Side-chain substitutions in a minibinder against rubrerythrin

The target was bacterial rubrerythrin: MVQNDQTAQNLRSAFAGESMAYQRYIVWGEKAKEEGFENVALLFKAIANAEQVHAGNHFRAHANEEGGFLVAGGGEFGYSSTSENLVGAIAGEEGEIEQMYPAYSLVAKDQGESEAVRSFHYALEAEQIHAKLFRDAKEHVDQGQDIELEYVSICQVCGHTVVDDIPEKCPVCGEPSSEFRKFTKQIVSE

The starting binder was: NKKERLIQLKKRQKEIEQQMNDTQNDLLINGMKMSIERQKQLMKLIMQLAKELVKVYKQIRALQ

Co-folded model of the target and the binder:
């Protein structure tokens, strides 16, 4: 049972932010494909799935708080060129890394909210990788070039994100390679 | 007395929670209009408030 109102509120805000990030990345990925950046489009689609994993973990950690809630969540709105959309993606990931998840983790840890601590930790670890990947993508896109990758794999337990590899064991949550979903341009439904 | 201190600590708890949430919302709504220096100041304030909130939680638990 989530017993602490502040951690419950933090879980709701994180759920909202991750849910919005999911949908933004789907839409921005479609824009990247229209502009001929097929691998950036694949990256957006895979990372959107990672955000679904984070949102799901936050929602399940909140689950013993039932009912309707008004929820405030933040996200970078904008729909333009892929270069400009990547500015929004980077800003969102960096805000989560630098302020949101560190503050939420500090409170949840003191309150003994172990499911929330784990959920925030998994997200924080993944967002650091996402920020780096989006920055690399922006550098290429700004030169009129796509990034180079064949596939992206996403741990379905924690959202850990890996390019061109499927680890034998997830380095964040320890789950086996069978928990990874592979994303390719051909979309094999994984 | 112990009862009065608990009431004061719970009031302080709610004040810090409100200030933390208000500061986070300010960053969310107005962050793109702020200088990078101002953004970092507010991020630092949020972390300081979170640490103070934890101290208040511990004091409340010690009295219950």
């Amino acid at each position: 049972m989530v017993q602490n109102d502040q951690t419950a509120q933090n879980l709701r805000s994180a759920f909202a932010g991750e849910s919005m990030a999911y949908q933004r990345y789907i839409v921005w990925g479609e824009k990247a494909k229209e502009e001929g950046f097929e691998n950036v489009a694949l990256l957006f689609k895979a990372i959107a799935n990672a955000e679904q994993v984070h949102a799901g973990n936050h929602f399940r950690a909140h689950a013993n708080e039932e009912g309707g809630f008004l929820v405030a969540g933040g996200g970078e709105f904008g729909y333009s060129s892929t270069s400009e959309n990547l500015v929004g993606a980077i800003a969102g990931e960096e805000g989560e890394i630098e302020q949101m998840y560190p503050a939420y983790s500090l409170v949840a840890k003191d309150q003994g909210e172990s499911e929330a601590v784990r959920s925030f930790h998994y997200a924080l670890e993944a967002e650091q990788i996402h920020a780096k990947l989006f920055r690399d993508a922006k550098e290429h896109v700004d030169q009129g070039q796509d990034i180079e990758l064949e596939y992206v794999s996403i741990c379905q337990v924690c959202g850990h994100t890996v390019v061109d590899d499927i680890p034998e064991k997830c380095p964040v949550c320890g789950e086996p390679s069978s928990e990874f979903r592979k994303f390719t341009k051909q979309i094999v439904s994984e | 007395n112990k009862k009065e201190r608990l009431i004061q600590l719970k009031k302080r708890q709610k004040e810090i929670e409100q200030q933390m949430n208000d500061t986070q919302n300010d960053l969310l709504i107005n962050g793109m209009k702020m200088s990078i220096e101002r953004q970092k100041q507010l991020m630092k304030l949020i972390m300081q408030l979170a640490k103070e909130l934890v101290k208040v939680y511990k004091q409340i638990r010690a009295l219950q």

All structures and binding changes described here came from computational predictions, and none was measured.

The first mutant carried E17Y, in helix 1 of the binder, and its computed binding went down sharply. Glu17 had only grazed the target's Gln6. With tyrosine there, the binder could not be placed reliably, so the contacts left the loss unexplained.

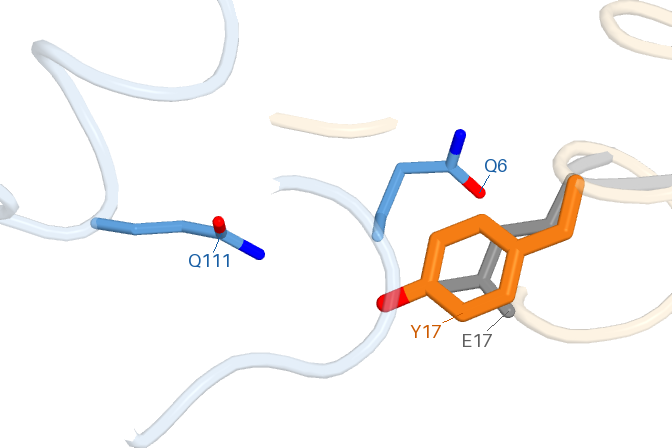
E17Y overlaid on the earlier pose, with the old side chain gray, the new one orange, and target residues Gln6 and Gln111 blue. Throughout, dashed lines are the polar contacts of just the one model drawn; only those that persist from model to model count as bonds in the text.

Y57E, in helix 2, left predicted affinity about the same. Tyr57 had packed against the target's Gln111 and hydrogen-bonded to it. Glutamate kept the bond but lost the packing and put a negative charge near the target's Asp110. Elsewhere, binder Leu53 gained contact with target Val107, while binder Ile46 lost target Gln99. The starting design remained the baseline, the best so far.

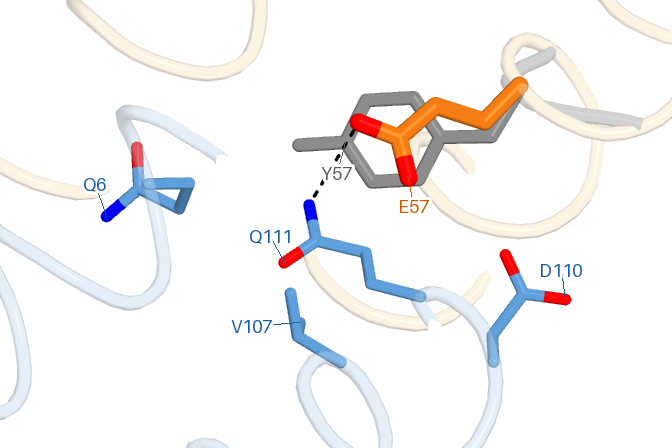
Y57E with target residues Val107, Asp110 and Gln111.

E17H was computed to be highly unfavorable. Like tyrosine, histidine gave no dependable bound structure. Both removed a negative charge and introduced a ring, and either change may have mattered more than the faint contact with target Gln6.

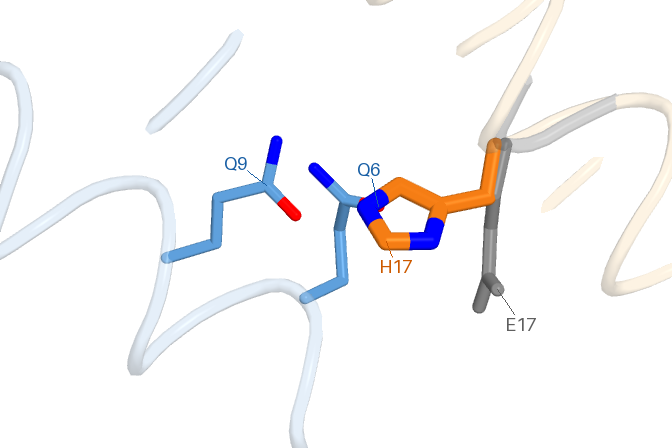
E17H overlaid on the earlier pose, near target Gln6 and Gln9.

With R61E, predicted affinity decreased. Arg61, near the end of helix 2, had formed a salt bridge with the target's Asp110. The mutant's placement was uncertain, but reversing the charge presumably removed that attraction.

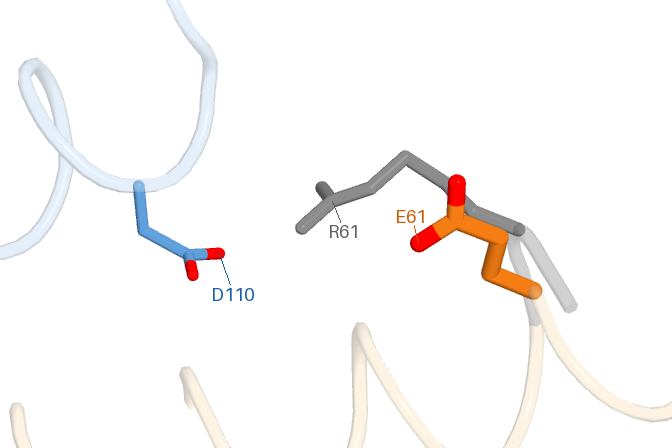
R61E beside target Asp110.

Computed binding fell steeply with L53A. Leu53, in helix 2, had made only marginal contact with target Val107, and the alanine mutant yielded no trustworthy complex. Leucine may have supported the binder's own helical packing, although the interface contacts could not establish this.

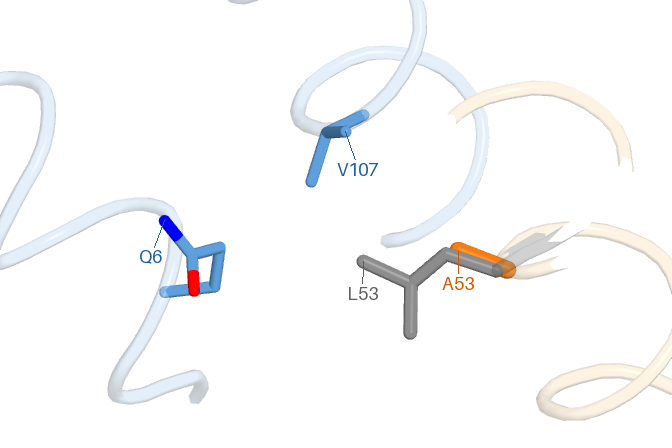
L53A overlaid on the earlier pose, with target Gln6 and Val107.

Q24R, in helix 1, increased predicted affinity greatly. Gln24 had hydrogen-bonded to the target's Tyr104 and rested against it. Arginine gave up that bond but packed against Ser13 and Met100 as well as Tyr104, suggesting that its longer side chain covered more of this surface. Binder Ala50 also gained contact with target Ala103, while binder Ile46 lost target Gln99. This mutant became the baseline.

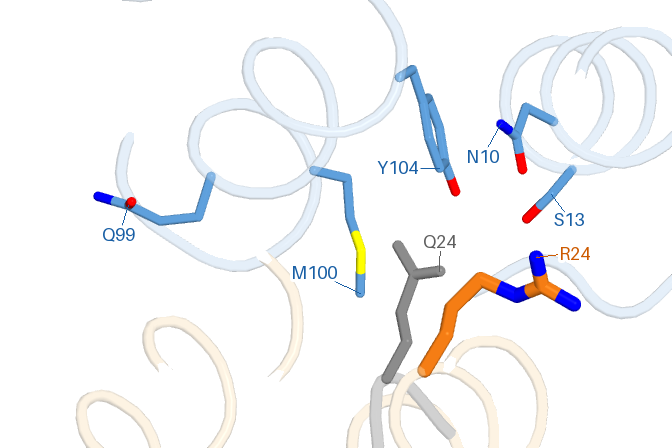
Q24R among target residues Asn10, Ser13, Gln99, Met100 and Tyr104.

M43Y made little difference to computed binding. Met43, in helix 2, had lain against target Gln99. Tyrosine additionally reached the target's Gly95, Glu96 and Met100 and hydrogen-bonded to the backbone of Glu96. The cost of burying polar groups may have offset these extra contacts, and methionine was retained.

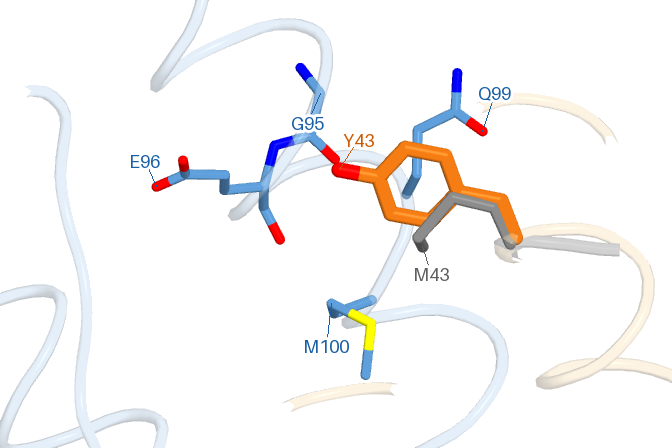
M43Y with target Gly95, Glu96, Gln99 and Met100.

The substitution L28N was computed to be strongly unfavorable. Leu28, in helix 1, had rested on Gly74 in a target loop. Asparagine touched that loop's Gly73 and Gly74 and hydrogen-bonded to the backbone of Ala72. Glycines leave the backbone exposed for a nonpolar side chain to cover, and the new bond probably could not repay both the loss of leucine and the stripping of water from an amide.

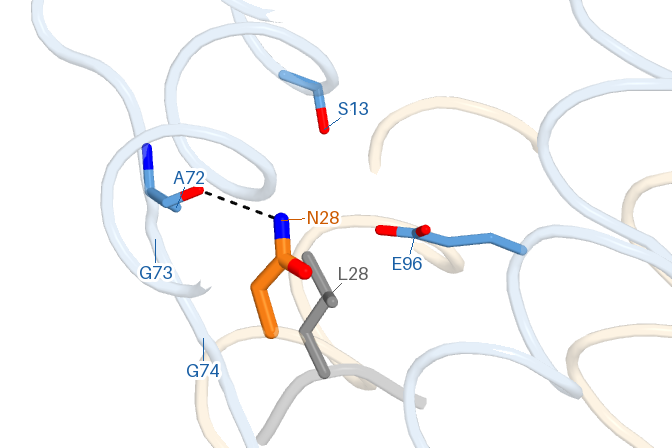
L28N beside target Ala72, Gly73 and Gly74.

Computed binding went up with M20F. Met20, in helix 1, had scarcely reached target Gln6, whereas phenylalanine packed against the target's Ala103 and Tyr104. A methyl group and an aromatic ring make natural partners for a phenyl ring, which likely explained the gain. Binder Glu17 lost its contact with Gln6. The new baseline carried both Q24R and M20F.

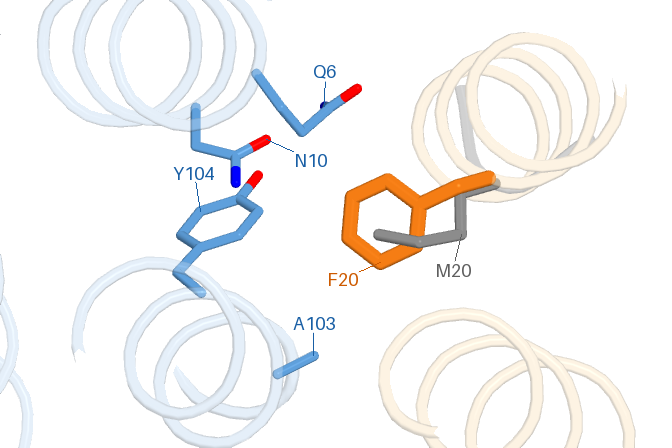
M20F with target Gln6, Asn10, Ala103 and Tyr104.

Predicted affinity held roughly steady with I46L, in helix 2. Leucine kept isoleucine's contact with target Met100 and added Ala103, and binder Leu28 also reached Met100. The site seemed to accept either nonpolar isomer, and the substitution was not carried forward.

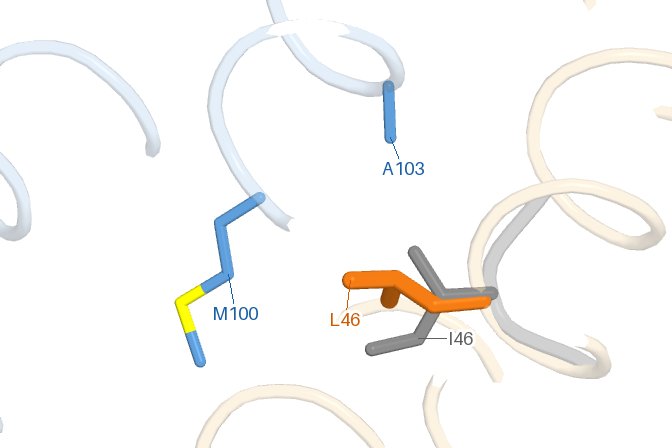
I46L with target Met100 and Ala103.

R61I brought a large decrease in predicted affinity. Isoleucine could not replace arginine's salt bridge to target Asp110, and no reliable bound arrangement emerged. Together with R61E, this suggested that the positive charge itself mattered, since an uncharged replacement also fared poorly.

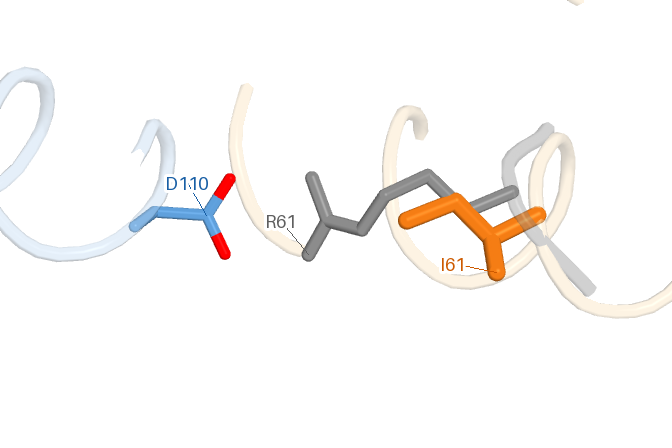
R61I overlaid on the earlier pose, beside target Asp110.

M32F was computed to be about neutral and was not kept. Met32, in helix 1, had packed against Glu76 in a target loop, while phenylalanine only brushed the target's Glu76 and Glu96. Close packing at this acidic spot apparently contributed little.

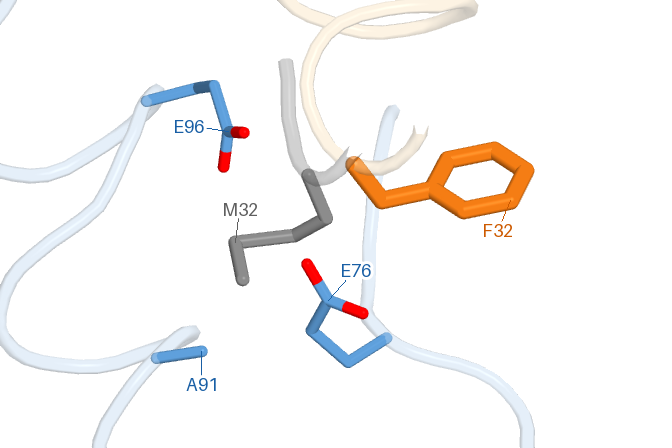
M32F with target Glu76, Ala91 and Glu96.

With Y57I, computed binding went far down. Isoleucine lost tyrosine's hydrogen bond to target Gln111 and merely skimmed that residue and Asp110, although binder Leu53 gained contact with target Val107. Because glutamate had kept the bond and been tolerated on an earlier baseline, hydrogen bonding seemed more important here than the aromatic ring.

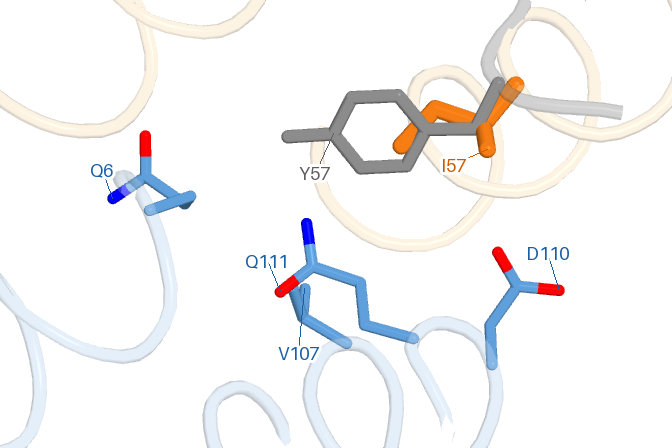
Y57I with target Val107, Asp110 and Gln111.

F20W decreased predicted affinity severely. Tryptophan retained phenylalanine's contacts with target Ala103 and Tyr104 and added Gln6, Asn10 and Val107, but binder Arg24 lost its packing against target Ser13. The larger ring may have crowded the neighboring arginine, so that touching more residues produced a poorer fit.

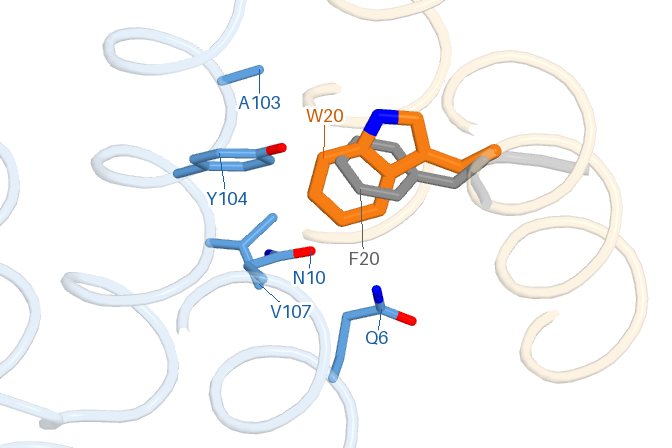
F20W among target Gln6, Asn10, Ala103, Tyr104 and Val107.

R24L was computed to be very unfavorable. In this baseline, Arg24 hydrogen-bonded to the target's Asn10 besides packing against Ser13, Met100 and Tyr104. Leucine retained only Tyr104, and binder Ile46 lost its contact with Met100. As with the original glutamine, a shorter side chain apparently could not span the patch.

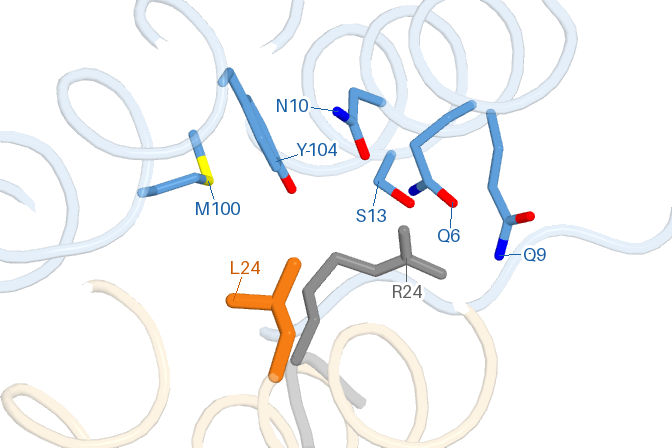
R24L with target Asn10, Ser13, Met100 and Tyr104.

The best design overall combined M20F and Q24R, with a confidently modelled interface and predicted affinity far above that of the start. Its sequence was: NKKERLIQLKKRQKEIEQQFNDTRNDLLINGMKMSIERQKQLMKLIMQLAKELVKVYKQIRALQ

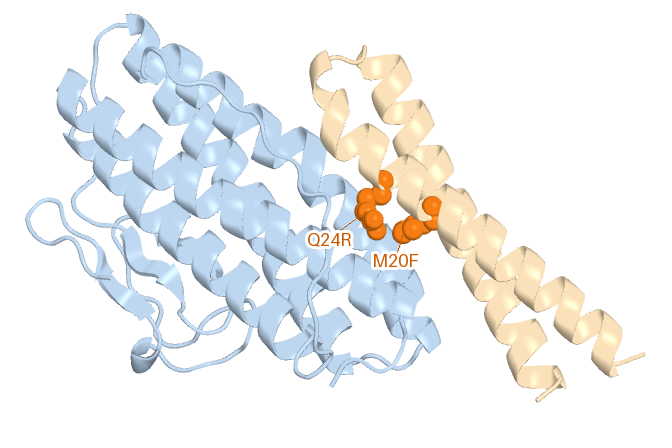
The final complex, with the target pale blue, the binder pale orange, and the substituted side chains Phe20 and Arg24 as orange spheres.

On binder helix 1, the predictions favored a long side chain with a polar, positive tip at position 24, where arginine spanned the target's Asn10, Ser13, Met100 and Tyr104. Position 20 did best with a medium-sized aromatic ring against target Ala103 and Tyr104, and position 28 with nonpolar leucine against target Gly74. On helix 2, they favored a hydrogen-bonding partner for target Gln111 at position 57 and a positive charge for target Asp110 at position 61. Binder Met47, Ala50, Lys51 and Val54 packed along the target helix from Pro102 to Asp110 but were never varied, while positions 32, 43 and 46 tolerated the replacements tried.

The predictions argued against tryptophan at binder position 20, leucine at 24, asparagine at 28, isoleucine at 57 and removal of the positive charge at 61. They also argued against tyrosine or histidine at 17 and alanine at 53, even though the original residues there hardly touched the target.